The target is a DUF1877 family protein from Promicromonosporaceae, with the sequence: MGMIHCEYARLAADDFDKARTDLTWALEHIDELAGEWTQVDLPAKEARYFSIGTVWGPLHTVLRVHGGMPVDPVHGGAALASTGGITPARYLGPEDVEKAAAFLVGTSFDILAPLAVADHVCDEDVCPDPAEHAAETDAALLAEAYGELAAFYGAAAEAGDAVVLMLN

The starting binder, a nanobody numbered sequentially along its chain, is: QVQLVESGGGLVQAGGSLRLSCAASGSIRNIYYSGWYRQAPGKQRELVATITRSGITNYADSVKGRFTISRDNAKNTVYLQMNSLKPEDTAVYYCRHVQLLPGRTIEYWGQGTQVTVSS

This is the structural model for those sequences.
């Protein structure tokens, strides 16, 4: 398994406070949310765990080229307390979540779409068989990931939640 | 263990139509996208059509305008309507679902259904 996924968890304020001081608890809690996500097919705005899958890299590139983000909603934020892990989970506190949500909701993917380059949407780690990929399919997955991410962050912002960001 | 079963293949004369269906034996949650692929004897399997969870479709150039992929979300079923069939469309057709899970994807493939287009 060489493909990296970018995934997100919403934490209410009390859980966020605990997660910043108890990494073991945080990881166990997030694993529980991930398990719940596999059991119910919830829309992004209702989910407390969410994956944008393997298109996170191309999406991240498009957003960086566009610029103007007050915070990085794809894989930004601060590291959770690390005990030497290879890739520590990151977090955006509630104020940064509000900024991320405002940017994502306020910026139409139609503006971002021309920045996507087809040969950067898929690589061998994401798409091991080039015959299985068409530029239009990858563009569609990218557009869907953006909309779902905007909905997830929007719901988190309305609730006053923090967001944990993970490369898995 | 979820299995995909294709149906609707067969023998048809050039210019004819077929409708392929792909049924799942159980529930597959968090589908990322689905698709139809085909493999002719001695050739590599190739993409025919894909459909994303929001319903956005894509087609190989060789089938654009002739084939239509669709999905019935309530039945978790994917279809391929094939019109104006040509002998070059002769192949085994496979359906695929790609499921998102935490940290990974799972692919589900059908056993395949033969489509033979005679001149």
């Amino acid at each position: 398994m060489g493909m990296i996924h970018c995934e997100y968890a919403r934490l209410a304020a009390d859980d966020f406070d605990k997660a910043r001081t108890d990494l073991t608890w945080a990881l166990e809690h997030i694993d529980e949310l991930a398990g719940e996500w596999t059991q119910v097919d919830l829309p992004a705005k209702e989910a407390r765990y969410f994956s944008i899958g393997t298109v996170w890299g191309p999406l991240h590139t498009v957003l960086r080229v566009h610029g103007g983000m007050p915070v990085d909603p794809v894989h930004g934020g601060a590291a959770l307390a690390s005990t030497g892990g290879i890739t520590p989970a990151r977090y955006l506190g509630p104020e940064d979540v509000e900024k991320a949500a405002a940017f994502l909701v306020g910026t139409s993917f139609d503006i971002l779409a021309p920045l996507a380059v087809a040969d950067h949407v898929c690589d061998e780690d994401v798409c091991p068989d080039p015959a299985e990929h068409a530029a239009e399919t990858d563009a569609a997955l990218l557009a869907e990931a953006y909309g779902e991410l905007a909905a997830f962050y929007g719901a988190a912002a309305e609730a006053g939640d923090a967001v944990v960001l993970m490369l898995n | 263990q979820v299995q995909l079963v294709e149906s609707g293949g067969g023998l048809v004369q050039a210019g004819g139509s077929l409708r392929l269906s792909c049924a799942a034996s159980g529930s597959i949650r968090n589908i990322y996208y689905s698709g139809w692929y085909r493999q002719a004897p001695g050739k590599q399997r190739e993409l025919v059509a894909t459909i994303t969870r929001s319903g956005i479709t894509n087609y190989a150039d060789s089938v654009k305008g002739r084939f239509t992929i669709s999905r019935d979300n309530a039945k978790n079923t994917v279809y391929l309507q094939m019109n104006s069939l040509k002998p070059e469309d002769t192949a085994v057709y496979y359906c695929r679902h790609v499921q998102l899970l935490p940290g990974r994807t799972i692919e589900y493939w059908g056993q395949g259904t033969q489509v033979t287009v005679s001149s």

All structures and binding outcomes described here are computed predictions rather than measurements.

The first mutant carries Y32R, in CDR1, and is predicted to favor complex formation relative to the starting design. The binder's Tyr32 rests against target Leu141. Arginine keeps that contact and reaches further across the target, touching Val55, hydrogen bonding to the backbone of Ile52 and forming a salt bridge with Asp123. In CDR3, Leu100 and Thr105 also gain contacts with target Gly53 and Asp123, respectively. A long aliphatic stem with a charged tip plausibly suits this mixed nonpolar and acidic patch. The mutant becomes the baseline, the design on which further edits are made.

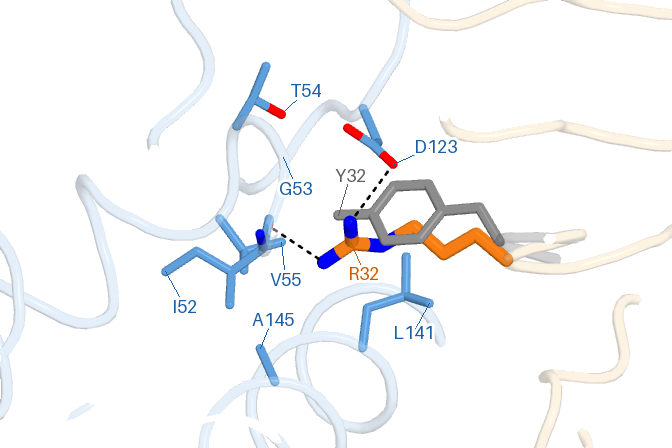
Y32R near target Ile52, Val55, Asp123 and Leu141, with the old side chain in gray, the new one in orange and target residues in blue. Only one of the repeated predictions is pictured each time, with dashes for its possible hydrogen bonds; only those that persist from model to model count as bonds in the text.

For R53I, in CDR2, the predicted binding outlook is negative. The binder's Arg53 only grazes target Asp41, Glu144 and Glu148, and isoleucine remains at the fringe of the glutamates. The binder shifts, gaining some CDR2 contacts but losing others, including the salt bridge from its Arg45 to target Glu132. Arginine may attract this acidic cluster without close contact, which a neutral side chain cannot do.

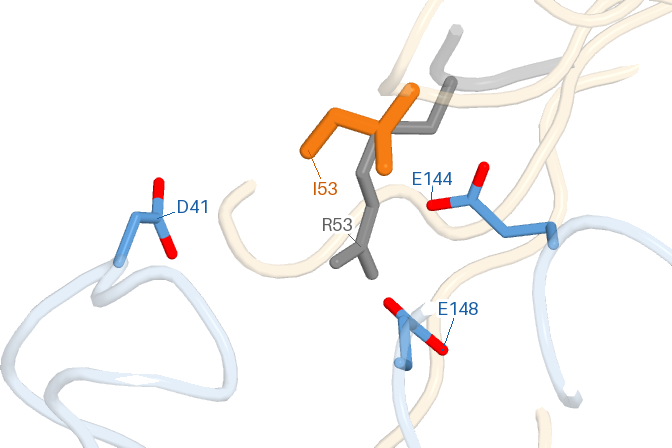
R53I beside target Asp41, Glu144 and Glu148.

On this prediction, R53S would make binding much weaker than in the baseline. Serine replaces the arginine's loose contacts with a hydrogen bond to target Glu144, while binder Ser54 loses its packing against that glutamate and binder Thr105 leaves target Asp123. The new bond apparently does not repay the loss of charge and neighboring contacts.

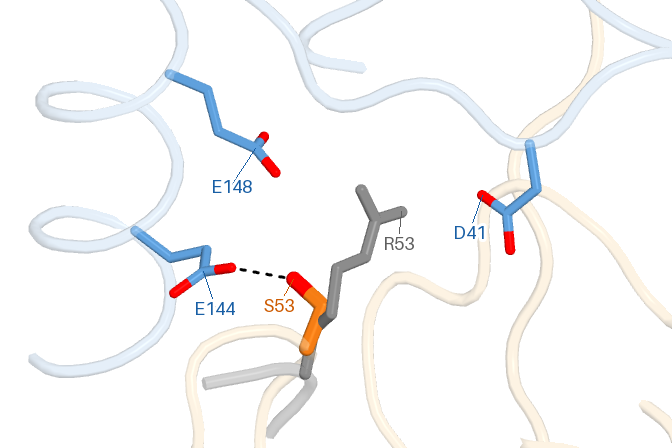
R53S with target Asp41, Glu144 and Glu148.

The expected effect of S54G, also in CDR2, on affinity is beneficial. The binder's Ser54 lies against target Glu144 and hydrogen bonds to it through both backbone and side chain. Glycine keeps only the backbone bond, so the contacts alone do not explain the gain. One possibility is that glycine, which tolerates unusual backbone angles, lets the loop turn with less strain. The edit joins Y32R in the baseline.

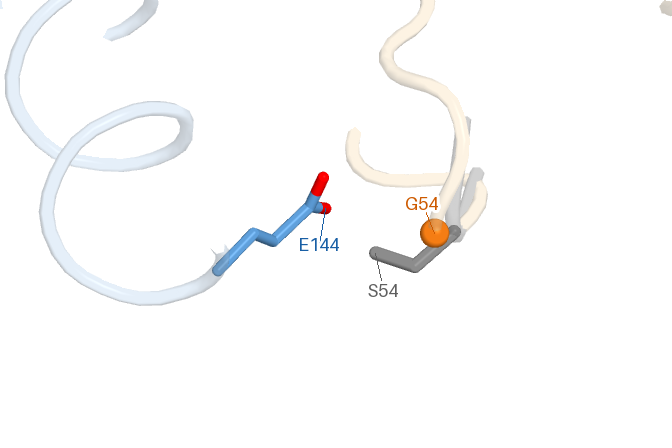
S54G next to target Glu144.

With L101F, in CDR3, modelled binding to the target holds about steady. Leucine and phenylalanine both lean on target Thr38. Nearby, binder Arg29 trades target Val40 for Thr38, and binder Leu100 loses contact with target Trp37 and Ser51. The site seems to accept either hydrophobic side chain without rewarding the larger one, and the edit is not kept.

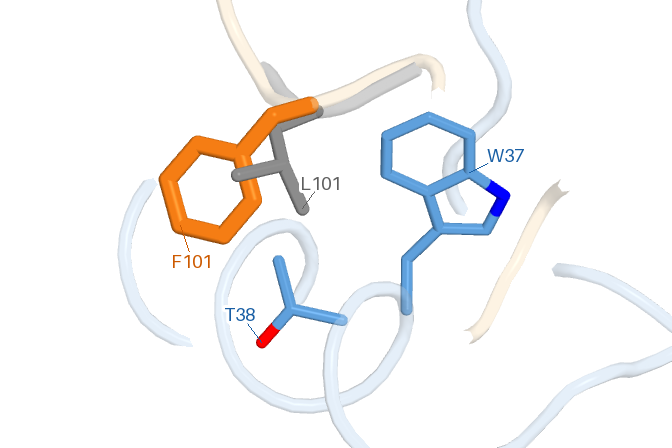
L101F beside target Trp37 and Thr38.

As a variant of the baseline, the CDR1 mutant Y33E is predicted to be a weaker binder. Glutamate preserves the tyrosine's contact with target Leu141 but places a negative charge close to target Asp138. The binder's framework residues Tyr37, Arg45 and Leu47 also lose interactions with the target loop at Ala131 and Glu132. Repulsion between the carboxylates is a likely cause.

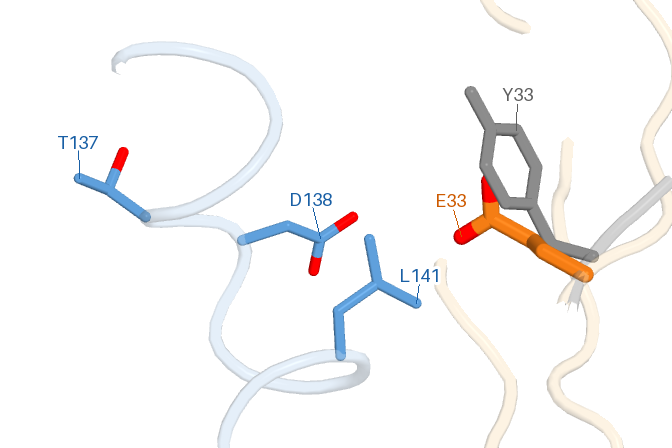
Y33E among target Thr137, Asp138 and Leu141.

R53H, in CDR2, is computed to strongly disfavor complex formation. In the current baseline, Arg53 skims target Asp41, Leu42, Glu144 and Glu148, whereas histidine brushes only Asp41 and Glu144. Binder Arg29 and Leu47 also lose their packing against target Val40 and Glu132, respectively. Histidine is shorter and mostly uncharged at neutral pH, so the result again suggests a role for positive charge here.

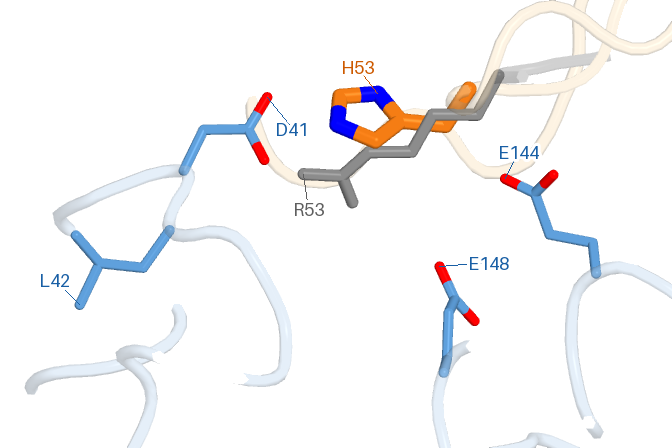
R53H near target Asp41, Leu42, Glu144 and Glu148.

The modelled binding outlook for P102R, in CDR3, is negative. The binder's Pro102 nestles among target Ala34, Trp37, Thr38 and Tyr49. Arginine retains Ala34 and Tyr49, adding a hydrogen bond to the latter and a salt bridge with target Asp31, but gives up Trp37 and Thr38. These polar gains seem to be worth less than the fit and rigidity of the proline ring.

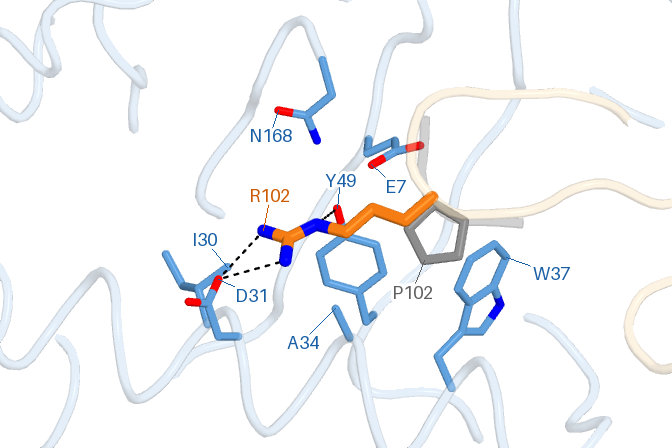
P102R with target Asp31, Ala34, Trp37 and Tyr49.

By the same kind of prediction, P102Q would make binding far weaker. Like arginine, glutamine touches target Ala34 and hydrogen bonds to target Tyr49 while losing the proline's contacts with Trp37 and Thr38. It forms no compensating salt bridge, which may account for the larger penalty.

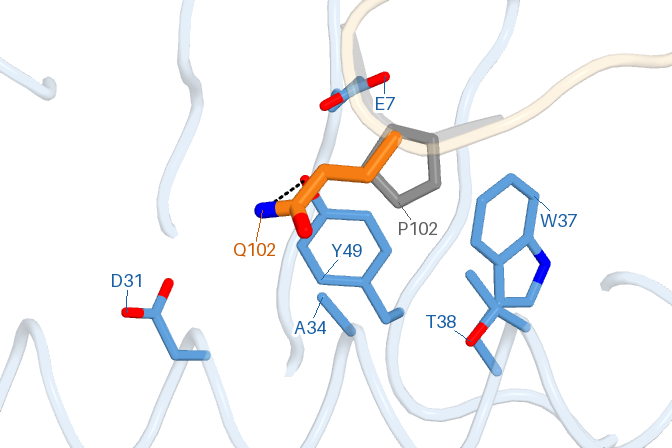
P102Q amid target Ala34, Trp37, Thr38 and Tyr49.

The computed effect of T52Q, in CDR2, on affinity is severely detrimental. The binder's Thr52 sits against target Leu141 and Glu144 and hydrogen bonds to the glutamate. Glutamine extends the packing to target Ala140 but loses that bond. Framework contacts with target Ala131 and Glu132 also fall away, and binder Glu46 comes near the like-charged Glu132. The longer side chain probably cannot place its polar group where threonine holds its hydroxyl.

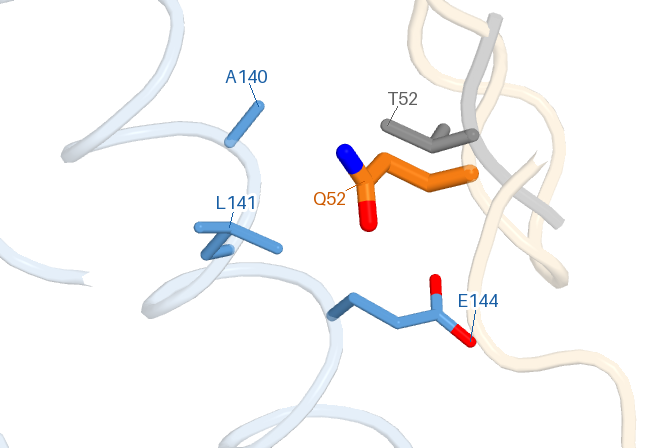
T52Q beside target Ala140, Leu141 and Glu144.

When G54H is introduced into CDR2, predicted binding drops sharply. Histidine keeps the glycine's backbone hydrogen bond to target Glu144, adds a side-chain bond to it, and lies against both Glu144 and Glu148. Elsewhere, binder Lys64 gains a salt bridge with target Glu136, but binder Leu47 loses its backbone bond to target Ala131 and binder Leu100 parts from target Gly53. As with serine, added local contact brings no benefit, perhaps because a side chain here strains the turn.

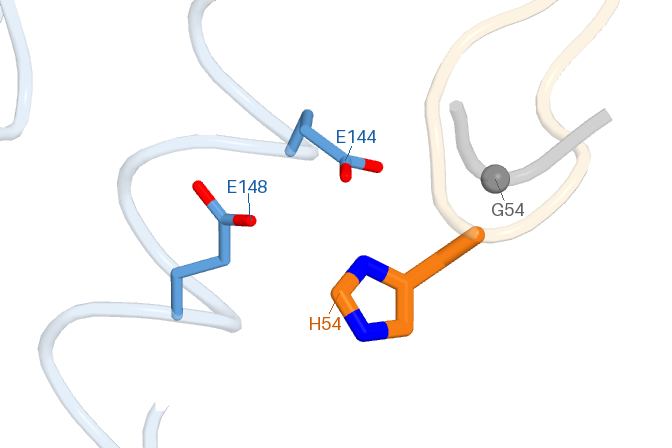
G54H with target Glu144 and Glu148.

Compared with the baseline, the CDR2 mutant T52Y is expected to be a weaker binder. Tyrosine covers target Ala140, Leu141 and Glu144 and hydrogen bonds to the backbone of target Thr137, but the threonine's bond to Glu144 disappears. Binder Asn58 replaces binder Thr50 as a partner of Thr137, and framework Leu47 lets go of target Ala131 and Glu132. Both replacements of Thr52 thus forfeit the Glu144 bond, which suggests that it matters.

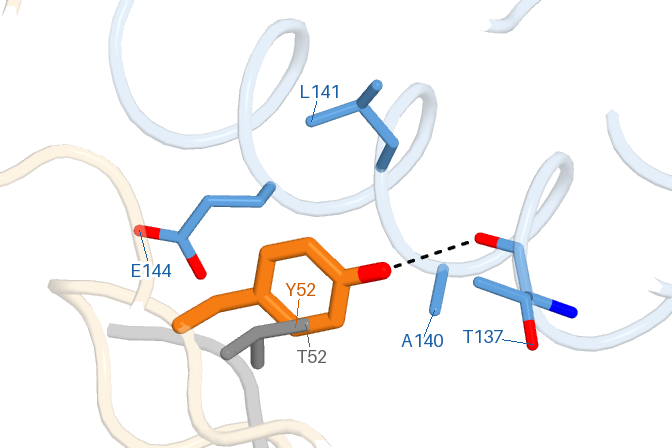
T52Y near target Thr137, Ala140, Leu141 and Glu144.

L100F, in CDR3, is predicted to disfavor complex formation by a wide margin. The binder's Leu100 fits against target Trp37, Ser51 and Gly53, whereas phenylalanine meets target Ile52 and Gly53. The binder changes position, so that its Tyr33 and Thr50 gain hydrogen bonds to target Asp138 while its Arg29, Asn30 and Tyr37 lose packing contacts. The rigid ring may be too bulky for the space that leucine fills.

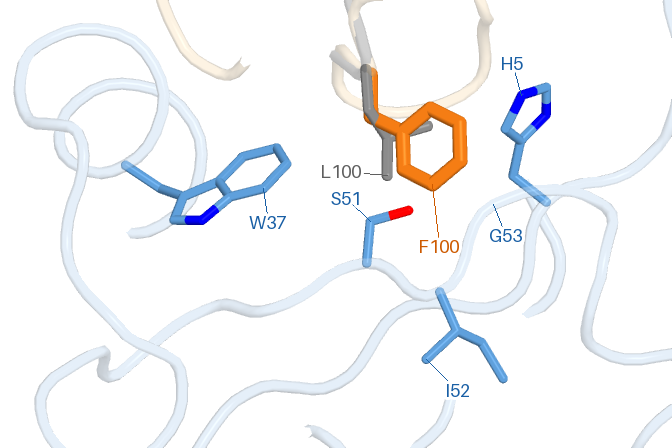
L100F among target Trp37, Ser51, Ile52 and Gly53.

For R53S, now made on the baseline containing S54G, the computed binding outlook is strongly negative. Serine again exchanges the arginine's glancing contacts for a hydrogen bond to target Glu144, and this time binder Leu47 loses its packing against target Glu132. The neighboring glycine evidently does not make the arginine dispensable. Lost charge fits every replacement tried here, although the contacts do not explain why isoleucine suffers least.

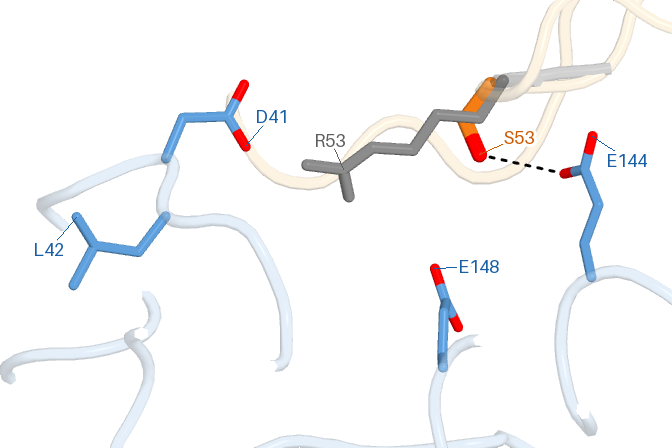
R53S beside target Asp41, Leu42, Glu144 and Glu148.

According to the prediction, G103T in CDR3 would make binding much weaker. Threonine preserves the glycine's backbone hydrogen bond to target Glu7 and adds contact with target Asn168. However, binder Asn30 loses its hydrogen bond to the backbone of target Trp37, and binder Tyr37 and Arg45 lose interactions with target Glu132. A branched residue may restrict the loop and thereby unsettle distant parts of the interface.

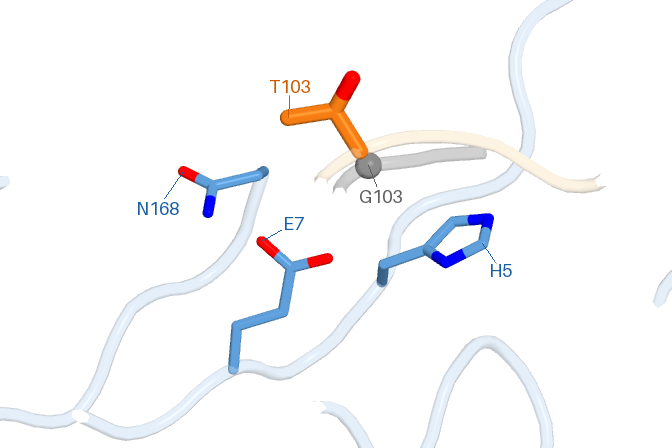
G103T with target His5, Glu7 and Asn168.

The predicted effect of P102G, in CDR3, on affinity is highly detrimental. Proline contacts target Ala34, Trp37, Thr38 and Tyr49, but the glycine mutant cannot be placed reliably on the target, so its contacts are unknown. Removing the ring would be expected to sacrifice both nonpolar surface and backbone rigidity.

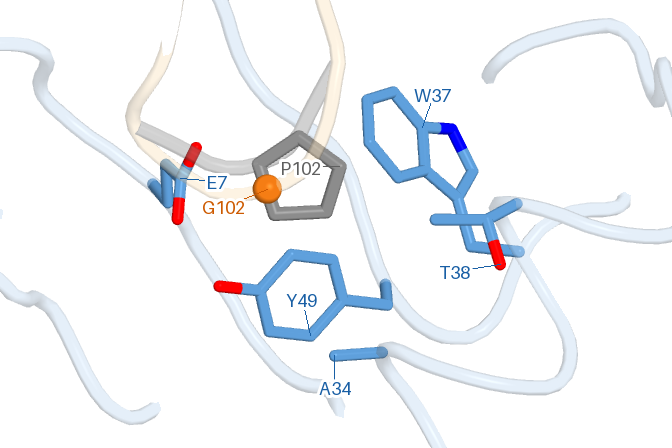
P102G near target Ala34, Trp37, Thr38 and Tyr49.

The best design overall is Y32R/S54G, which is predicted to bind far better than the starting nanobody and has a confidently modelled interface. Its sequence is: QVQLVESGGGLVQAGGSLRLSCAASGSIRNIRYSGWYRQAPGKQRELVATITRGGITNYADSVKGRFTISRDNAKNTVYLQMNSLKPEDTAVYYCRHVQLLPGRTIEYWGQGTQVTVSS

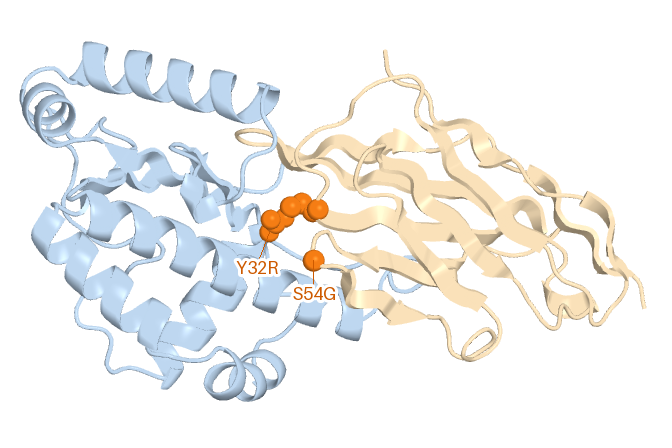
The final complex, with the target in pale blue, the binder in pale orange and the Y32R/S54G positions as orange spheres.

Taken together, the predictions favor a binder that brings positive charge to this acidic target. Arginine is preferred to tyrosine at binder position 32, although the contacts it makes when introduced are not among those established in the final model. Arginine is also preferred at position 53, despite little direct contact. Elsewhere in CDR2, the predictions favor a short hydrogen-bonding threonine at 52 and glycine at 54, both engaging target Glu144. In CDR3 they favor leucine at 100 and proline at 102 against the surface around target Trp37, either leucine or phenylalanine at 101, and glycine at 103 beside target Glu7.

Binder Arg29 and Asn30, and the framework residues Tyr37, Arg45 and Leu47, support the modelled interface; they are not edited, but many poorer mutants lose some of their contacts. The predictions argue against an acidic residue at binder position 33, removal of the charge at 53 or the proline at 102, and added bulk at 52, 54, 100 or 103, even where the new side chain gains a local contact.